# Mutating a minibinder against 2-amino-4-hydroxy-6-hydroxymethyldihydropteridine pyrophosphokinase

Target sequence: MIYMGLGANLPGPHGVAPRDTILMALTEVEVAGVCVTGVSCCYKSKPVPASDQPDYVNAVAALKTGLAPGPLLDLLHEVEARLGRKRLARNGARVIDLDLLDYHGQCNADWPVLPHPRMAGRAFVLRPLLDLAPEWRHPISGKSAVKLLAAAADRADLQLLVSGSDKKPPQGS

Starting binder sequence: DEEEEEEEIKKSLKKAFKKHFKKLKKEKDPKSPEAISKMFRNIFLEAKKEHPKNLAKLYRLFFQLKQSFLRAFRRALR

Predicted starting complex, target first:
């Protein structure tokens, strides 16, 4: 299985909220010819390191594609560029970040580095990953996502965004 | 108004869905992720041509349609 991380904390195209930018990115990846086979819930997280940046919205998606890791990462970078200009990345804040997290459990020390070199310590990756793959194990350490999440320093800052996904919006009151 | 614009987008998505779902059913493997993804890619692109100025609403309503379909489709396969 292929897993992609998504993160946004700046207003997206036309001033949309970060959560909407994530939906745009998922659609643009699919329009580019990559199958999106699953999407996690969205989670709110605080910037790391602490700053005056807005909070992030994070999700994970499962992908299916015939593209090798390098071409796939190039495609993700193209979607990032279309949705958010490069210069909007000041102070680490991003319109959209698309990360290649895991590619069929491959380990690669060169470009693209697989699995993503920082995912094992990031609750904002591990928690949404658990929505899609509760049995997932890190390809290098063999540790479960549950175990890695329990040790992640940022887990206390993570908040599930309940968009009313299982319920209709409240009636007009 | 906002609700009127939303309804026009929903109509476009439903029209595109009917068209491309018929094509999906004629695919060699209509259950494949590739065939389903192709259907949704075409649905979105068709609706985008009709609603180029309401992209934020289009993305949201399209995603809702896709998730509703995938839930129903998975149930029908079981």

The target is 2-amino-4-hydroxy-6-hydroxymethyldihydropteridine pyrophosphokinase from Alphaproteobacteria. The site centers on a target helix that displays nonpolar L23, M24 and V31 alongside T27 and the acidic E28 and E30. It extends to nearby loops and to strands carrying C35 and K64. The 78-residue binder meets this surface with its second and third helices.

All structures and binding outcomes here come from computation, and none has been measured. Each trial makes one mutation in the current lead, the best design so far, which at first is the starting binder.

## Trial 1: F63K

In silico, the F63K variant's affinity falls far below that of the current lead. On binder helix 3, F63 rests against target L23, and with lysine there the binder has no reliable placement. A charged group is probably a poor partner for this nonpolar patch.

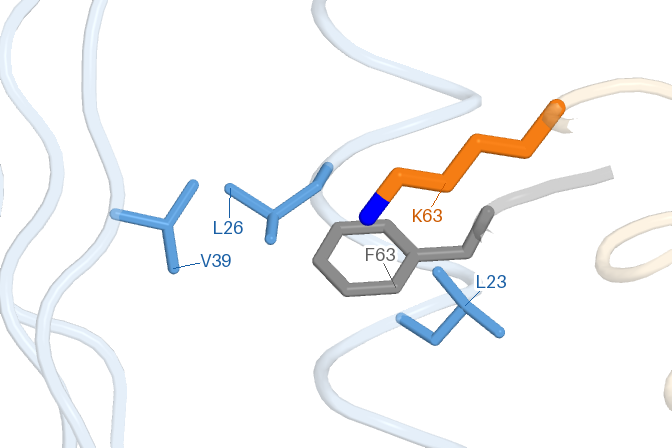
F63K with target L23, L26 and V39, showing the old side chain in gray, the new one in orange and target residues in blue. Throughout, dashed lines are the polar contacts of just the one model drawn; only those that persist from model to model count as bonds in the text.

## Trial 2: E34V

The computed verdict on E34V is reduced binding. E34, on binder helix 2, lies against target C35 and K64 and forms a salt bridge with the lysine. Valine cannot pair with that charge and makes no consistent target contact. Binder R41 also loses its hydrogen bond to the backbone of target E30.

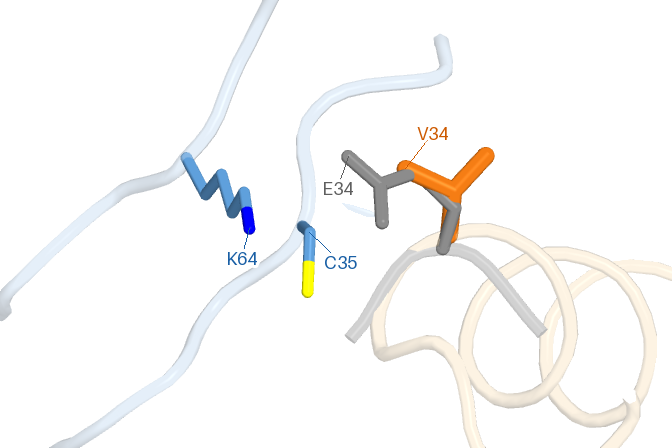
E34V with target C35 and K64.

## Trial 3: E34D

Carrying E34D, the binder is predicted to interact with the target more weakly than the current lead does. Aspartate keeps the salt bridge to target K64 but gives up the packing against C35 and K64, and binder R41 again loses its hydrogen bond. Charge alone seems insufficient, suggesting that glutamate's extra length matters too.

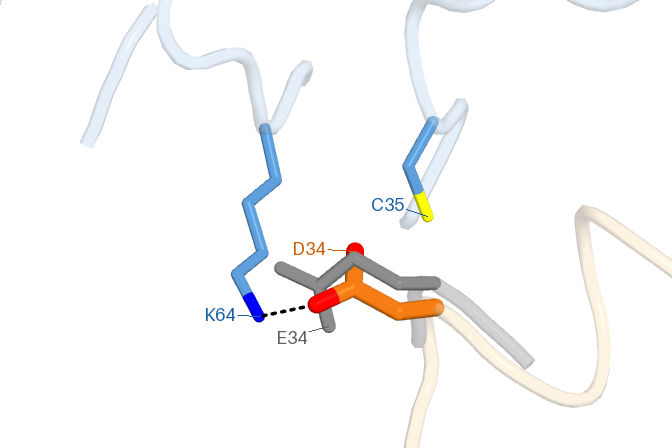
E34D beside target C35 and K64.

## Trial 4: F44Y

The F44Y variant's affinity is estimated to be far lower than the current lead's. F44, on binder helix 2, covers target T27 and V31. Tyrosine adds only a hydroxyl, yet no dependable complex emerges, perhaps because that group lacks room or a hydrogen-bond partner.

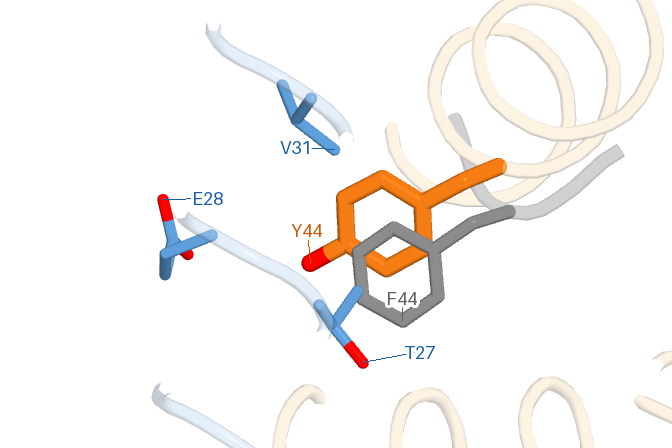
F44Y with target T27, E28 and V31.

## Trial 5: L45Q

When binding is modelled for L45Q, the mutation neither helps nor hurts. Leucine and glutamine alike only graze target V31 from binder helix 2, which may explain the tolerance. Elsewhere, binder Y59 gains packing against target E28, while binder R41 loses its hydrogen bond. The mutation is not carried forward.

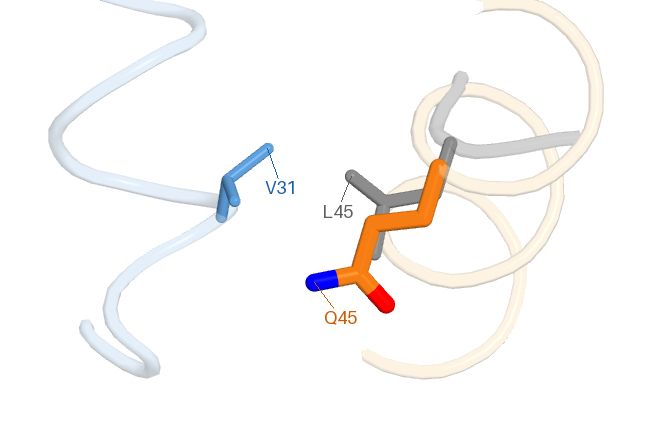
L45Q near target V31.

## Trial 6: K66L

K66L, compared with the current lead, is predicted to reduce affinity sharply. K66 reaches from binder helix 3 to form a salt bridge with target E30. With leucine the binding mode becomes uncertain, plausibly because the target's carboxylate loses a compensating charge.

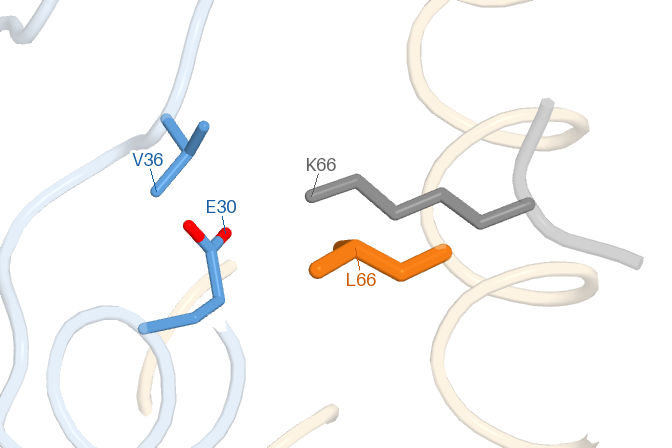
K66L with target E30 and V36.

## Trial 7: F62L

In silico, the F62L variant's affinity is on par with the current lead's. F62, on binder helix 3, sits against target T27, which the smaller leucine hardly reaches. Binder K66 gains a hydrogen bond to the backbone of target V36, possibly offsetting the loss. The current lead stays as it is.

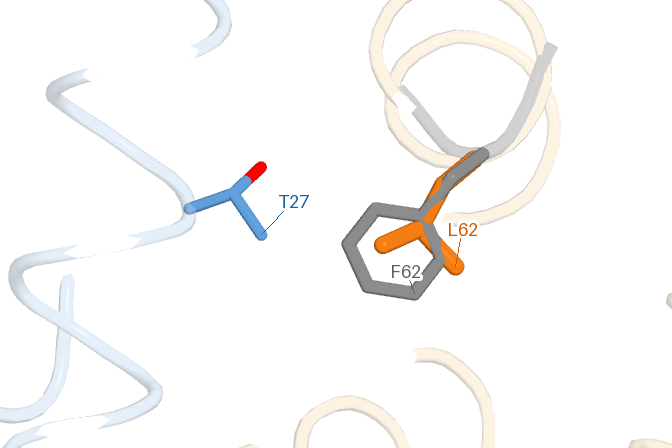
F62L beside target T27.

## Trial 8: S37D

The predicted verdict on S37D is greatly reduced binding. S37, on binder helix 2, nestles against target E30 and C35 and hydrogen-bonds to E30. The aspartate variant cannot be placed with confidence. Its larger, negative side chain would probably crowd and repel that glutamate.

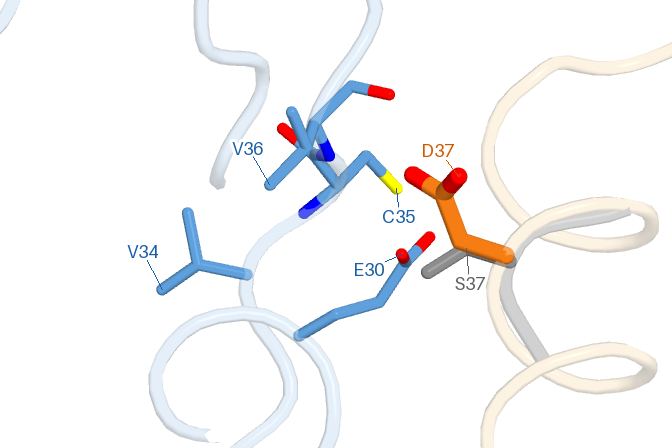
S37D, laid onto the earlier design's pose, with target E30, V34, C35 and V36.

## Trial 9: F63L

With F63L, the binder's modelled interaction is far weaker than that of the current lead. Replacing the ring that meets target L23 again leaves no trustworthy arrangement, although leucine is nonpolar. Together with F63K, this suggests that the position needs phenylalanine's size and shape as well as its hydrophobicity.

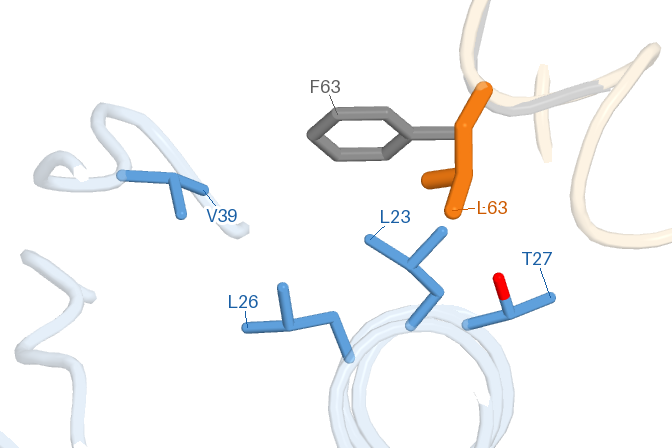
F63L, superimposed on the earlier design's pose, with target L23, L26, T27 and V39.

## Trial 10: R41H

The R41H variant's estimated affinity is much lower than the current lead's. R41, on binder helix 2, lies along target V31 and hydrogen-bonds to the backbone of E30, whereas histidine yields no well-defined complex. L45Q loses that bond at no apparent cost, so arginine's reach or charge may be the greater loss.

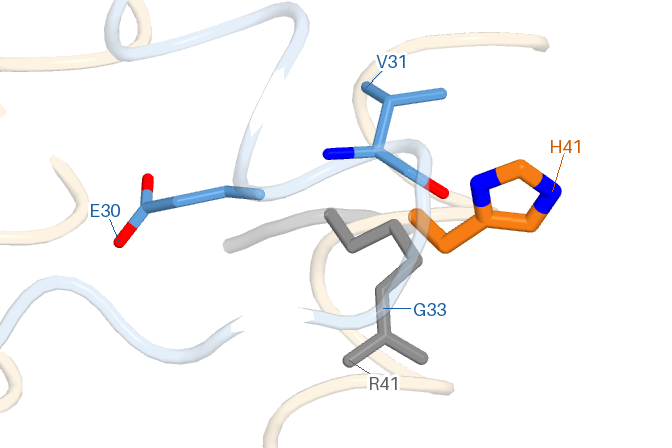
R41H with target E30, V31 and G33.

## Trial 11: A56P

Evaluated computationally, A56P helps binding. On binder helix 3, alanine only brushes target V16 and M24, while proline fits against both and also meets H14. Its compact ring appears to fill the space where the target's loop and helix meet, and it may also stiffen the binder's backbone. This variant becomes the current lead, and A56P is carried forward.

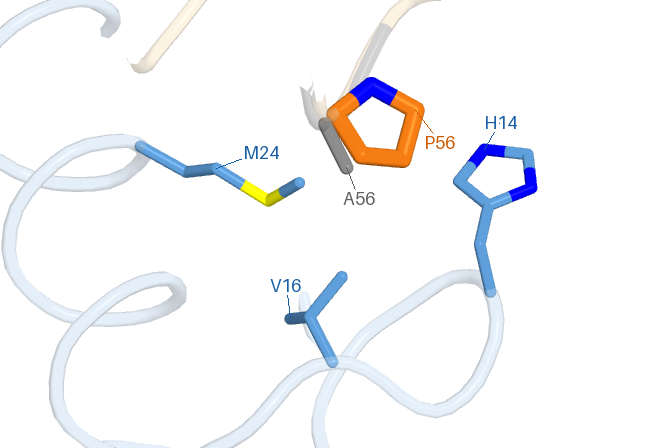
A56P with target H14, V16 and M24.

## Trial 12: S37L

Relative to the current lead, S37L is predicted to cut affinity severely. Leucine's side chain cannot reproduce serine's hydrogen bond to target E30, and no convincing bound arrangement appears. As with aspartate, a larger side chain may simply not fit beside target E30 and C35.

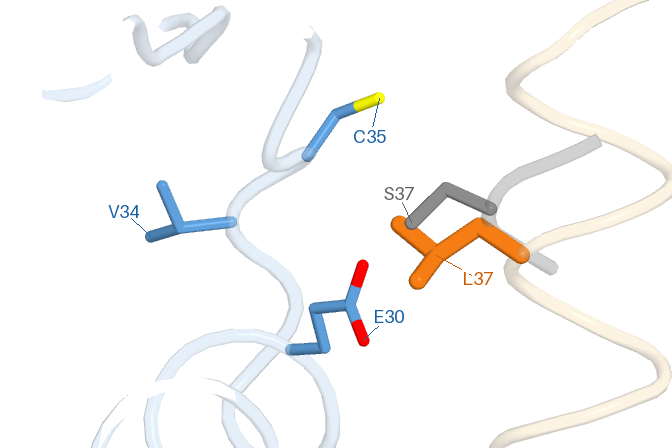
S37L with target E30, V34 and C35.

## Trial 13: P56T

In silico, affinity declines with P56T relative to the current lead. Threonine keeps the contact with target V16 but loses those with H14 and M24. Its branched, partly polar side chain seems to match this surface less well than the proline ring.

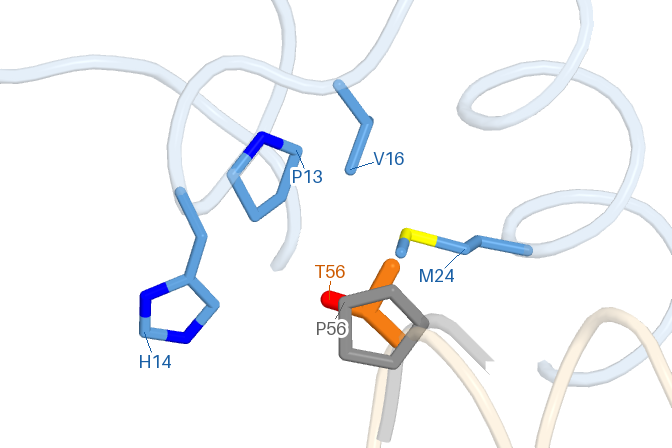
P56T with target P13, H14, V16 and M24.

## Trial 14: Y59L

For Y59L, the computed verdict is much weaker binding. Y59, on binder helix 3, spreads over target M24 and T27 and hydrogen-bonds to E28. With leucine, the binder's position is unresolved. Ring and hydroxyl disappear together, so this trial cannot separate their contributions.

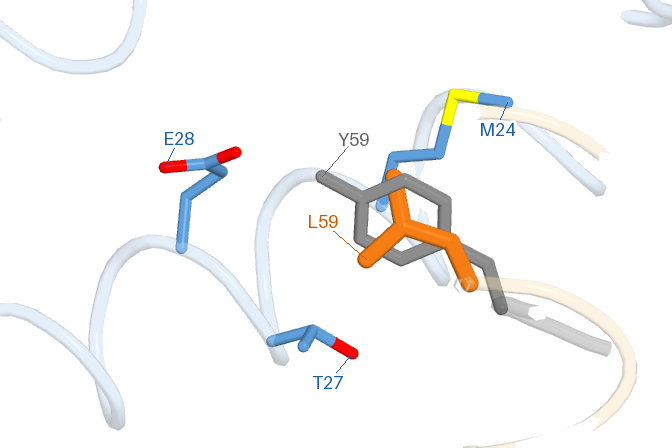
Y59L with target M24, T27 and E28.

## Trial 15: Y59F

Carrying Y59F, the binder is expected to hold the target far more weakly than the current lead does. The ring still contacts target M24, T27 and E28, and binder R41 gains a contact with target G33, but the hydrogen bond to E28 is gone. Because only the hydroxyl is removed, that bond is probably a major part of tyrosine's contribution.

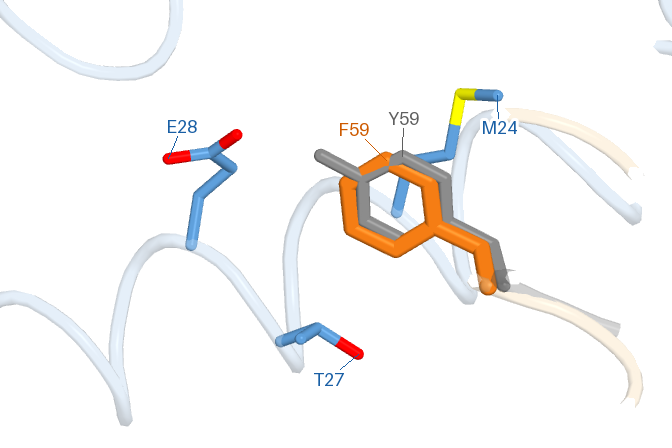
Y59F beside target M24, T27 and E28.

## Trial 16: K14R

The K14R variant's affinity is estimated to be close to the current lead's. Neither lysine nor arginine at this position on binder helix 1 makes a lasting target contact, and the positive charge is conserved, which fits the neutral result. The current lead keeps K14.

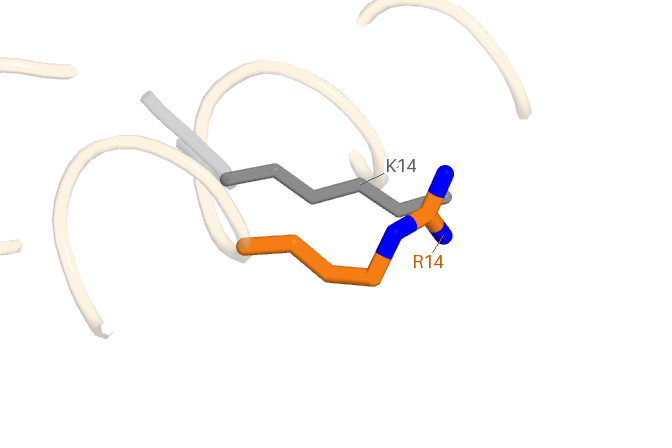
K14R, with no target residue close enough to draw.

## Trial 17: P56L

When binding is computed for P56L, the mutation hurts. Leucine retains contact with target V16 and M24 and adds D20, but loses H14. A new salt bridge between binder R60 and target D20 does not make up the difference. Of the residues tried here, only proline packs against target H14, so that contact or the ring's rigidity may explain its advantage.

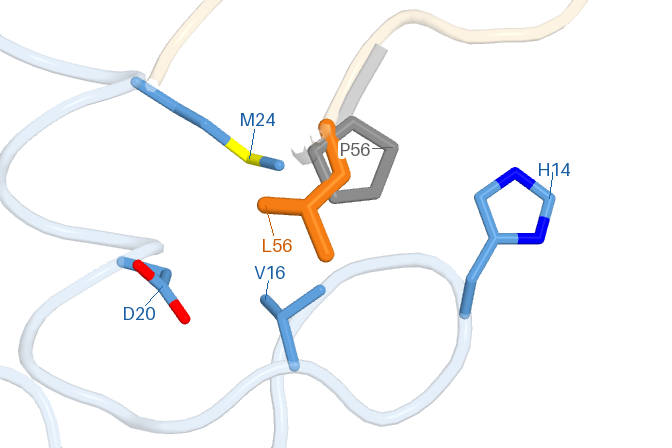
P56L with target H14, V16, D20 and M24.

## Trial 18: F62H

F62H, compared with the current lead, is predicted to enhance affinity. Histidine only skims target T27, where phenylalanine makes fuller contact, so its own contacts do not explain the gain. Elsewhere, binder F63 now reaches target V39, and binder K66 hydrogen-bonds to the backbone of target V36.

F62L produces that same hydrogen bond without a predicted benefit, so the bond alone is unlikely to be responsible. Better seating of F63 is one possible explanation. F62H is kept.

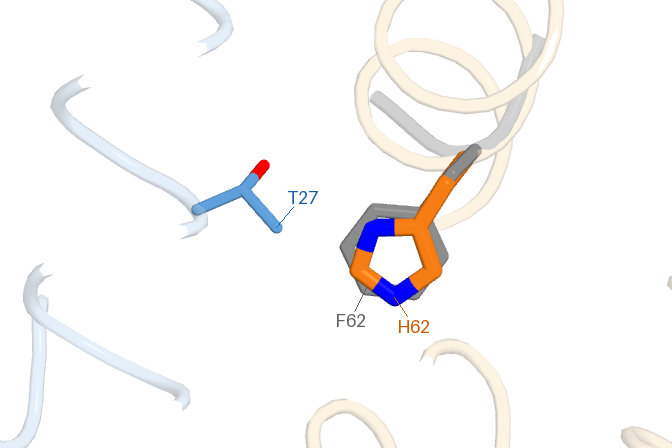
F62H beside target T27.

## The design carrying A56P and F62H

Final binder sequence: DEEEEEEEIKKSLKKAFKKHFKKLKKEKDPKSPEAISKMFRNIFLEAKKEHPKNLPKLYRLHFQLKQSFLRAFRRALR

The best design overall combines A56P and F62H. It is predicted to bind far better than the starting binder, and its interface is modelled with confidence.

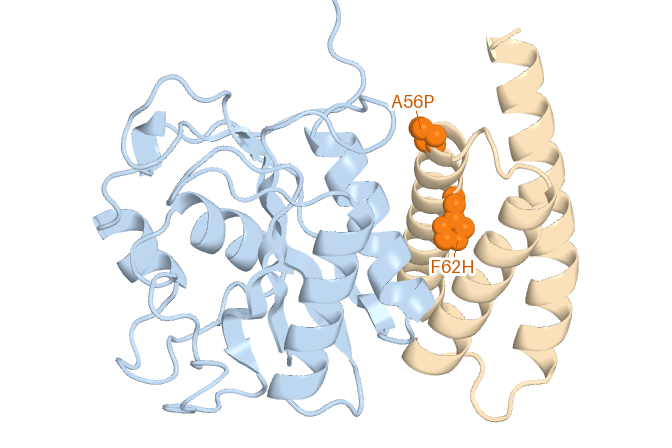
The whole final complex, with the target in pale blue, the binder in pale orange and the side chains changed by A56P and F62H as orange spheres.

## What this target wants from a binder

The predictions favor aromatic side chains along the target helix: binder F44 against T27 and V31, binder F63 against L23, L26 and V39, and binder Y59 over M24 and T27 with its hydroxyl bonded to E28. Even similar residues are poor substitutes. Avoid adding a hydroxyl at 44, removing it at 59, or placing leucine or lysine at 63.

They also favor closely matched polar partners. Target E30 pairs with the binder's small S37 and positive K66, while target K64 pairs best with the longer acid, glutamate, at binder position 34. Binder R41 supplies a long side chain against target V31. Avoid bulk or negative charge at 37, loss of charge at 66, and shorter residues at 34 or 41.

The predicted gains come at binder positions with modest starting contacts. Proline at 56 fits against target H14, V16 and M24, and histidine at 62 may help indirectly. Binder positions 14 and 45 tolerate the substitutions tried but show no predicted benefit from them.